The starting design was an 88-residue helical minibinder, modelled with its second helix lying against the target, the antitoxin subunit of a Pseudomonas toxin-antitoxin system.

Target sequence: MPVKPAAKKVITKRAAPVSKGQIKQRETTLPEVSYSISDAVRSNSAHQPMVSLLLPGTNTDDRMAVFKATKAGFTLSAVIDLVESVEAFRRHNVLSKIVGLSDRTLARRMKHKDDALTPEQSARALYYAEALEKAQAVFGTRELAENWITKPARGLDGESPIDLLSNPVGYELVTDFLHRIEYGIY

Starting design: MSIEELVEKIVEEVEDVVFDDELRMLRTMLNHFIFSGNPKAFDIMKRYYEKMKKEKDLNKKFEILLDLLEELDPEGEYKKFIERLKNN

Co-folded model of the target and the binder:
Amino acid sequence: MPVKPAAKKVITKRAAPVSKGQIKQRETTLPEVSYSISDAVRSNSAHQPMVSLLLPGTNTDDRMAVFKATKAGFTLSAVIDLVESVEAFRRHNVLSKIVGLSDRTLARRMKHKDDALTPEQSARALYYAEALEKAQAVFGTRELAENWITKPARGLDGESPIDLLSNPVGYELVTDFLHRIEYGIY
Amino acid sequence: MSIEELVEKIVEEVEDVVFDDELRMLRTMLNHFIFSGNPKAFDIMKRYYEKMKKEKDLNKKFEILLDLLEELDPEGEYKKFIERLKNN
């Protein structure tokens, strides 16, 4: 008695295949995977709009180019554009955490927004941008990703992901946690 | 039963009532709540898993799944996803 009467009522909402031996191995997997693989490889900059704010004109799939741009230093204006584009970053004082300056010192620095930040400040900006983009890819929407990144997580000993992103160990913990959520392993 | 094992058991149990492209988002939602989003998630999911295991009627199993998802998500963070499931 495999998959009977459920199909009648559930067809309007959700249905199992009606033919015997046929389970949910439908065509939706093959065509979408084929198209997605091709487009994702070509369109990476379109899938990383926040990282692209930090690195205008850089192919963000080219990790050596990203490394070189980070070492050269992002501008303060690019980091401000990133932070202003994300509500969670505005609310959680991320700009100050990236630059490591008091609010007063940052206000004075604003007269030199086109000067490069240090490699360390630039790396911190990249941690925030990449973590949020990875979260958005995992959860499917910006709204879900911002909710997740700002809430305390038992898998991070009660820390919110956004509070860990100011150093490389914290970034690693956050991205490993996202991997567990996406794939359910460990 | 481990936390990761419970999520995969639920996903396996509902493979015949959920389309493959929605299973990925379902797994993500379950992992989200069990690891961080709802402190009662393990107990809720375990209770509904036992109900699903006993249910042979696919329509009733799908209704049990919807009840699980709504109980996991009292703030409605995933309401668009749940409505998508109901309408497919």

Along that helix, Thr28 and His32 rested on the target's Phe139, Asn31 hydrogen-bonded to the backbone of target Ile181, and Ile34 and Phe35 bonded to the target loop at Arg154 and Gly155. Further along the binder, Glu75 and Glu77 formed salt bridges with target Lys151, and Tyr78 leaned on target Leu144. All structures and outcomes here are a prediction model's assessments, not laboratory measurements. Each variant was compared with the best design up to that point, the parent sequence.

The first variant combined D16N, F19S and D21N, and predicted affinity was essentially unchanged. Binder Phe19 had rested on target Lys24, whereas serine only grazed Lys13. Neither replaced aspartate had held a steady contact, so this stretch seemed to contribute little.

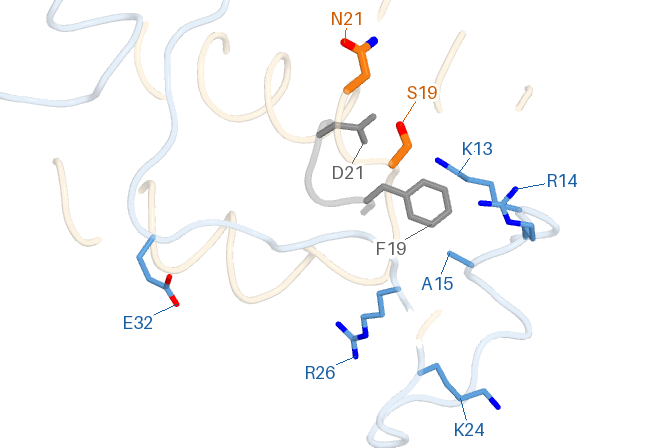
F19S and D21N near target Lys13, Ala15 and Lys24, with old side chains gray, new ones orange and target residues blue. Only one of the repeated predictions is pictured each time, with dashes for its possible hydrogen bonds; the text goes by what most predictions agree on, which may be fewer bonds.

With F35W, predicted affinity increased. Phenylalanine had lain against target Arg180 and made a backbone hydrogen bond with Gly155. In a shifted pose, tryptophan kept that bond, added one to Arg154, and packed against both residues and Phe177. Its broader ring probably filled this site better. The variant became the parent sequence.

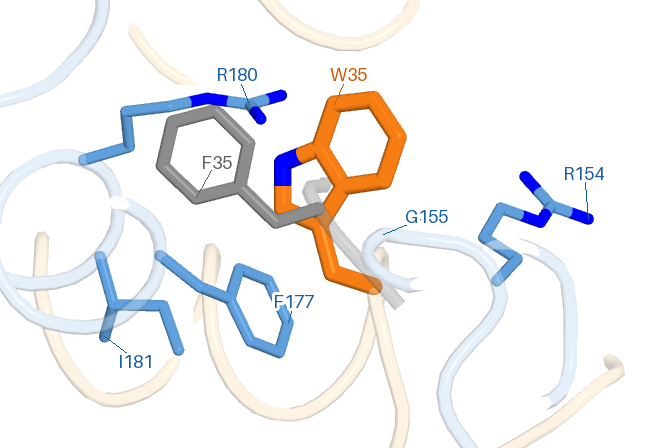
F35W with target Arg154, Gly155, Phe177 and Arg180.

R24V, L58Q and K60R together decreased predicted affinity sharply. Of the replaced residues, only Arg24 had reached the target, brushing Glu182, and none of the new ones held a contact. Binder Arg27 also came off target Tyr183, but these modest losses hardly explained the size of the drop.

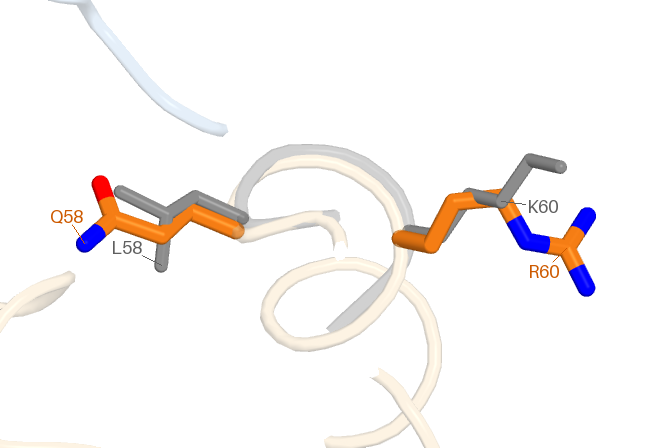
L58Q and K60R, with the old binder laid onto the new pose and no target residue close enough to draw.

E77A left predicted affinity about level. Glutamate had offered a salt bridge to target Lys151, a hydrogen bond to Asn147 and packing against Leu144, while alanine just skimmed Leu144. Those polar links were apparently dispensable, perhaps because water competes well for exposed charges. The parent sequence kept its glutamate.

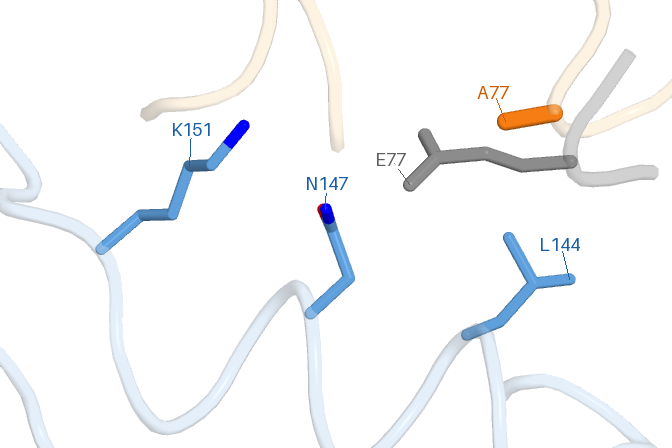
E77A beside target Leu144, Asn147 and Lys151.

A variant carrying I3L, R24N and E77Y showed a large decrease in predicted affinity. The binder could no longer be placed reliably, so the new contacts were unknown. Its Ile3 had packed against target Arg154, and Arg24 had lain near Glu182. Since alanine was tolerated at position 77, losing glutamate alone was an unlikely cause.

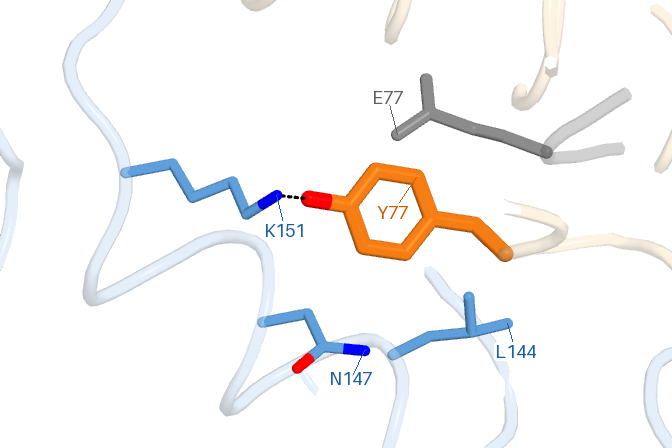
E77Y with target Leu144, Asn147 and Lys151.

H32L, N59L and K80V also brought a steep decrease in predicted affinity. Leu32 kept histidine's contact with target Phe139 and reached Trp148, while the other new residues made no lasting contact. However, the binder's Arg27, Thr28 and Ser36 slipped off target Tyr183, Val138 and Ala153, respectively, suggesting a less well seated helix.

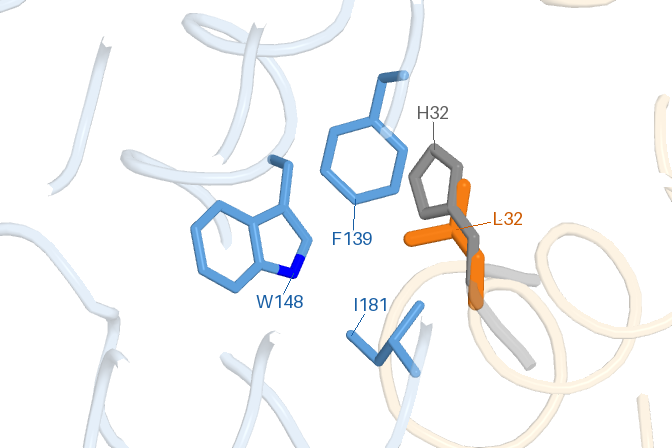
H32L among target Phe139, Trp148 and Ile181.

Under D20E, E77T and R84F, predicted affinity decreased greatly. The binder lost its salt bridges from position 20 to target Lys4 and from position 77 to Lys151. Phe84, replacing an arginine with no steady partner, spread over target Arg26 and Thr28 through Pro31. That new patch evidently did not make up for whatever the combination cost.

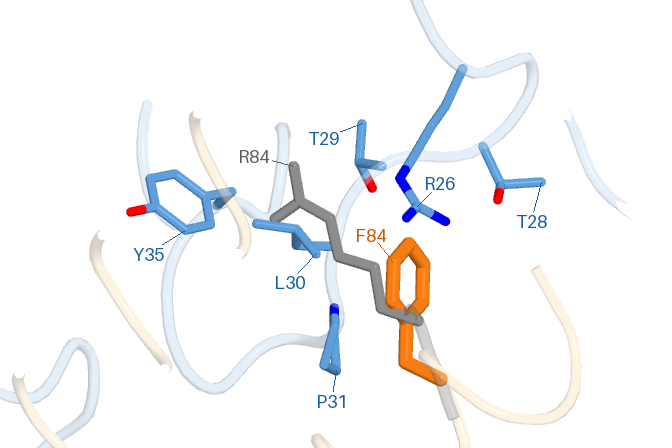
R84F against target Arg26, Thr28, Thr29, Leu30 and Pro31.

Next came R24M, M25Q and F62N, which decreased predicted affinity. Binder Arg24 lost its light touch on target Glu182, Met25 its touch on Val138 and Phe139, and Phe62 its packing against Lys8. Making positions 25 and 62 polar may have removed useful hydrophobic surface, though no change was tested alone.

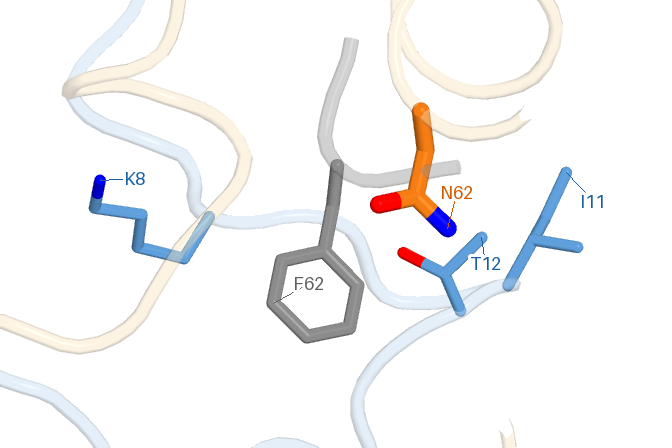
F62N near target Lys8, Ile11 and Thr12.

The single change T28K caused a large decrease in predicted affinity. Threonine had nestled against target Val138 and Phe139, and with lysine the model found no dependable arrangement of the complex. A long, charged side chain was probably a poor match for this hydrophobic patch.

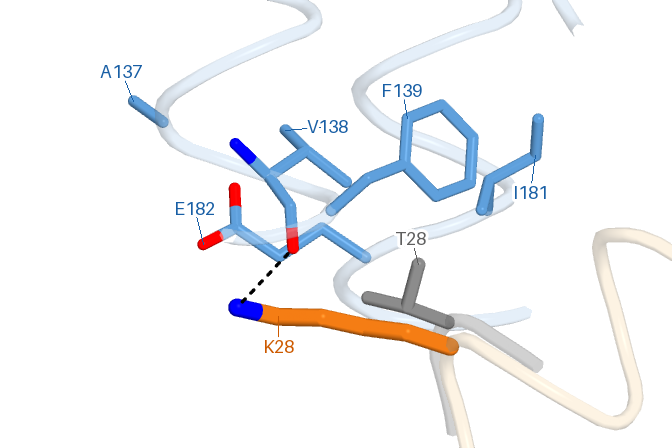
T28K with target Val138, Phe139 and Ile181.

Predicted affinity decreased with E15K, D21E and W35F. Binder positions 15 and 21 had little or no contact either way. The restored Phe35 returned to target Arg180, giving up the packing on Phe177 and the backbone bond to Arg154. This fitted the earlier, isolated result favoring tryptophan.

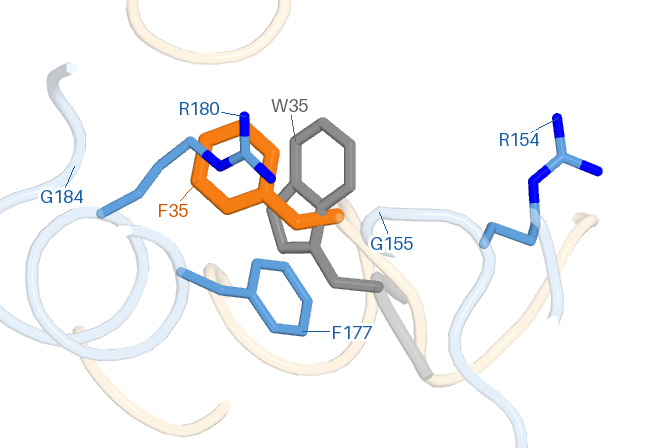
W35F with target Arg154, Gly155, Phe177 and Arg180.

I34L, N38P and Y78F produced a large increase in predicted affinity. Ile34 had only grazed target Arg154 and Asn38 had lacked a steady partner, but Leu34 and Pro38 both hydrogen-bonded to that arginine through their backbones. Proline may have stiffened the loop in a suitable shape. Phe78, without tyrosine's hydroxyl, kept target Leu144 and also reached Phe139. The individual contributions could not be separated, and all three changes entered the parent sequence.

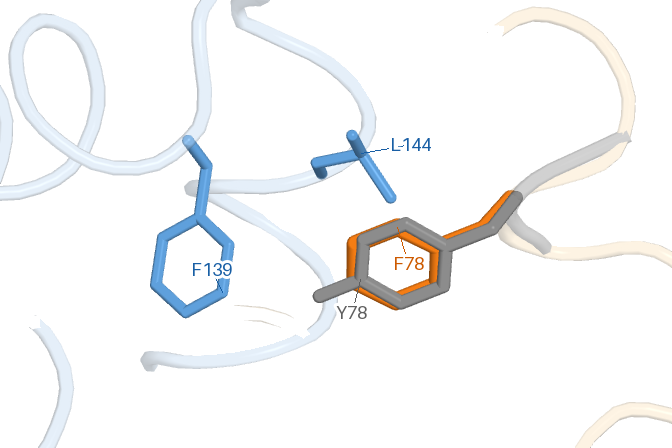
Y78F beside target Phe139 and Leu144, with the old binder laid onto the new pose.

E8P, F19D and D20Q made little difference to predicted affinity. Binder Phe19 had been packing on target Ile11, whereas aspartate just brushed Lys9. Position 8 lost faint contacts with target Tyr183 and Gly184, and position 20 had none to lose. These sites appeared peripheral, and the changes were not kept.

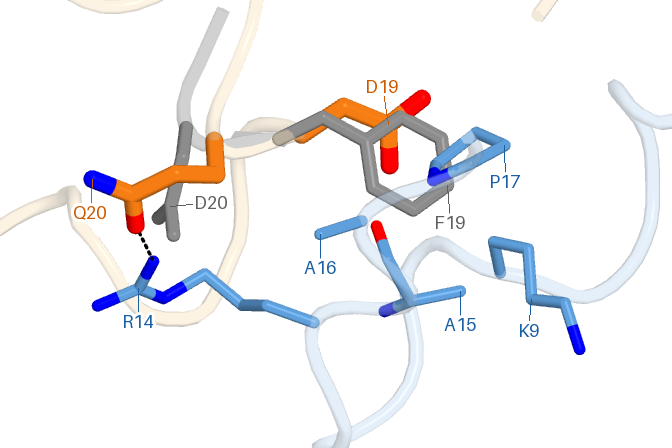
F19D and D20Q near target Lys9, Arg14 and Ala15, with the old binder laid onto the new pose.

G37A alone decreased predicted affinity substantially. Glycine's backbone had hydrogen-bonded to target Arg154, which alanine hardly reached. Binder Phe33 lost its own bond to that arginine, and Trp35 its packing against it. Glycine can adopt backbone angles unfavorable to other residues, so the added methyl probably distorted the turn holding Arg154.

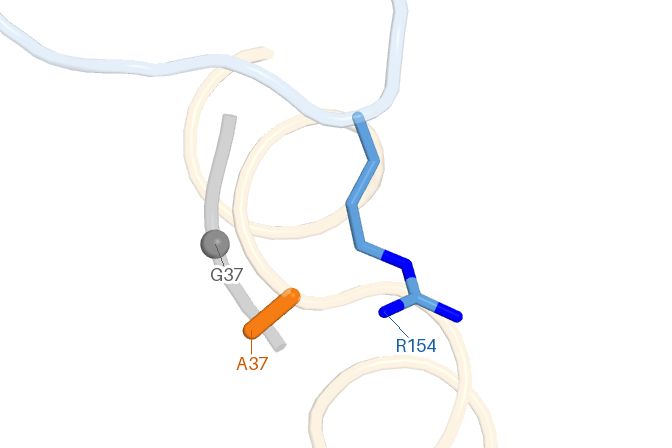
G37A next to target Arg154.

D20N, H32F and S36T gave a decrease in predicted affinity. Asn20 found target Ile23, Phe32 kept histidine's partners Phe139 and Trp148, and Thr36 added Trp148 to serine's contact with Lys151. Although binder Glu77 left target Leu144, the contacts offered no clear explanation.

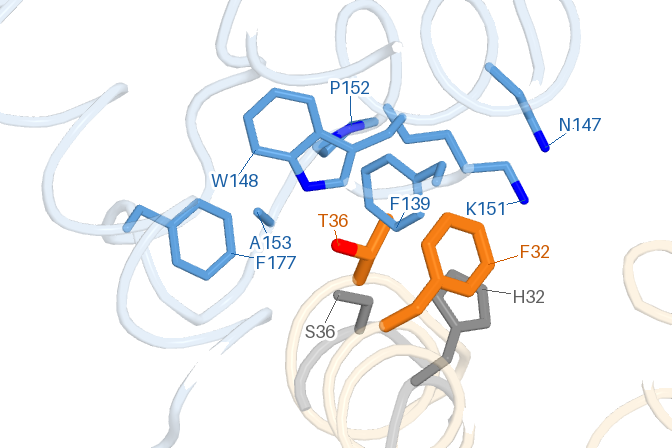
S36T and H32F with target Phe139, Trp148 and Lys151.

After F19L, predicted affinity held steady. The ring's packing against target Ile11 gave way to glancing contacts between leucine and target Lys13 and Arg14. Position 19 evidently did not need an aromatic side chain, and the parent sequence stayed as it was.

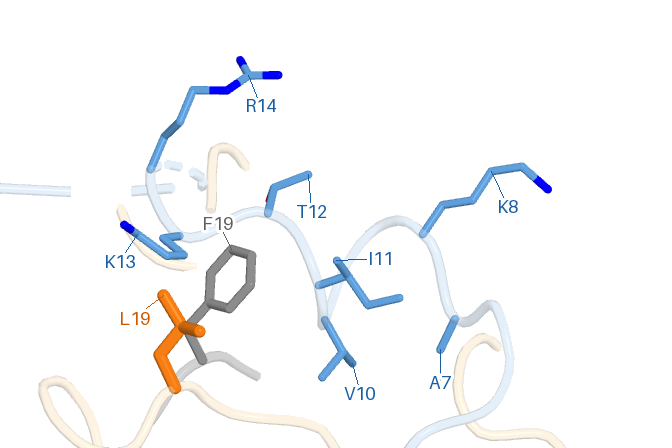
F19L near target Ile11, Lys13 and Arg14.

For E63H, F78Y and L85E, predicted affinity decreased. Binder His63 stayed clear of the target and Glu85 only skimmed its Lys13. Tyr78 retained target Leu144 but lost Phe139, hinting that the hydroxyl suited this nonpolar spot poorly. New salt bridges from binder Glu75 and Lys80 to target Lys151 and Glu143 did not compensate.

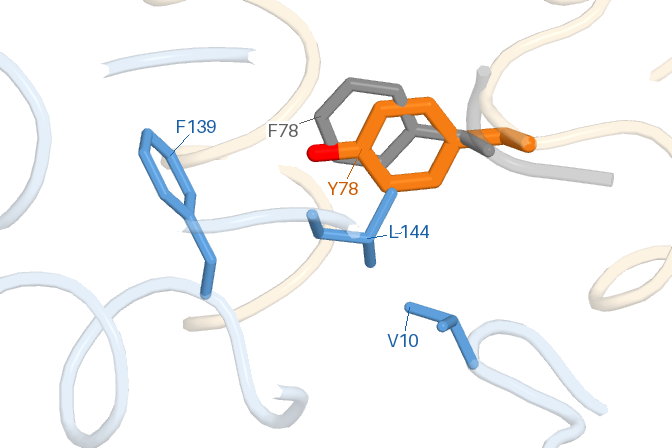
F78Y with target Phe139 and Leu144, the old binder laid onto the new pose.

The combination of F19T, T28I and R84E increased predicted affinity. Binder Thr28 had by then been packing only on target Phe139, and isoleucine covered Val138 as well. Thr19 traded target Ile11 for a faint contact with the target's Thr28, and Glu84 grazed target Val33. A better hydrophobic fit at position 28 was a plausible explanation, though not an isolated one. All three changes were carried forward.

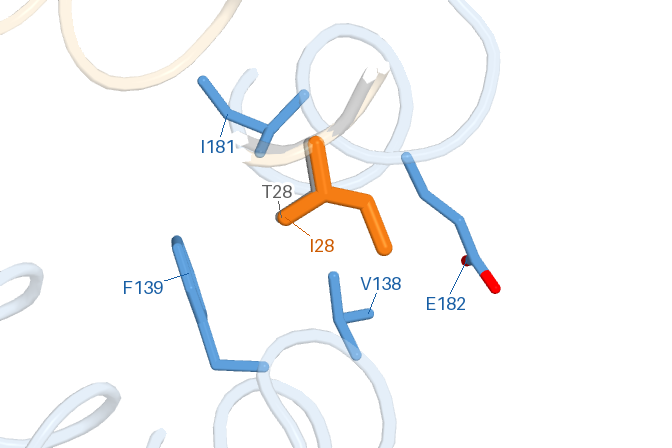
T28I against target Val138 and Phe139, with the old binder laid onto the new pose.

E15Q, N31S and H32F led to a large decrease in predicted affinity. Asn31 had hydrogen-bonded to the backbone of target Arg180 and Ile181, and the shorter serine kept only the packing on Ile181. Position 15 remained out of contact. Phe32 added target Lys151 to its partners, but binder Pro38 lost its bond to Arg154 and Phe78 left Phe139. The missing asparagine bonds may have loosened the helix, although Phe32 could also have contributed.

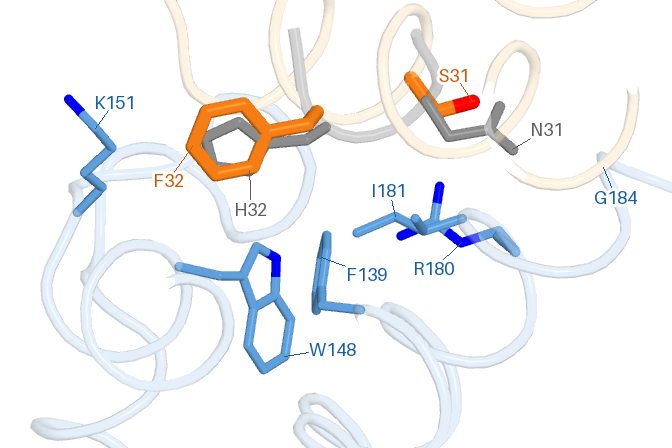
H32F and N31S with target Phe139, Trp148, Arg180 and Ile181.

The best design overall carried F19T, T28I, I34L, F35W, N38P, Y78F and R84E. Its interface was modelled with confidence, and its predicted affinity was far above that of the start.

Final design: MSIEELVEKIVEEVEDVVTDDELRMLRIMLNHFLWSGPPKAFDIMKRYYEKMKKEKDLNKKFEILLDLLEELDPEGEFKKFIEELKNN

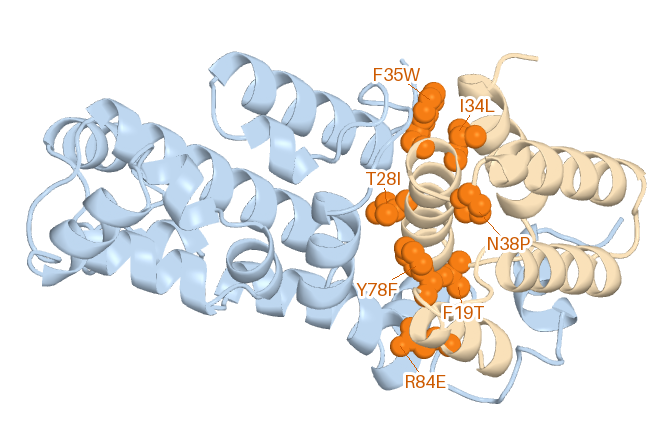
The whole final complex, with the target pale blue, the binder pale orange and side chains that differ from the start as orange spheres.

For this target, the predictions favor an interface carried by the binder's second helix and the turn after it. The clearest preferences, from single changes, are tryptophan over phenylalanine at position 35, against target Phe177 and the Arg154 loop, and glycine over alanine at 37. That glycine belongs to a turn where Phe33, Leu34 and Pro38 also offer backbone hydrogen bonds to target Arg154. Lysine is best avoided at binder position 28.

Evidence from combined changes favors nonpolar side chains around target Val138, Phe139 and Leu144, supplied by the binder's Ile28 and Phe78. It also supports keeping Asn31 for its bonds to the target backbone, His32 against target Phe139 and Trp148, and Arg24, which ended in a salt bridge with target Glu182. Every variant replacing one of those three had lower predicted affinity, though always with other changes present. Binder position 19 was tolerant, the salt bridge from Glu77 was dispensable when tested, and extra contacts at the edges did not reliably help.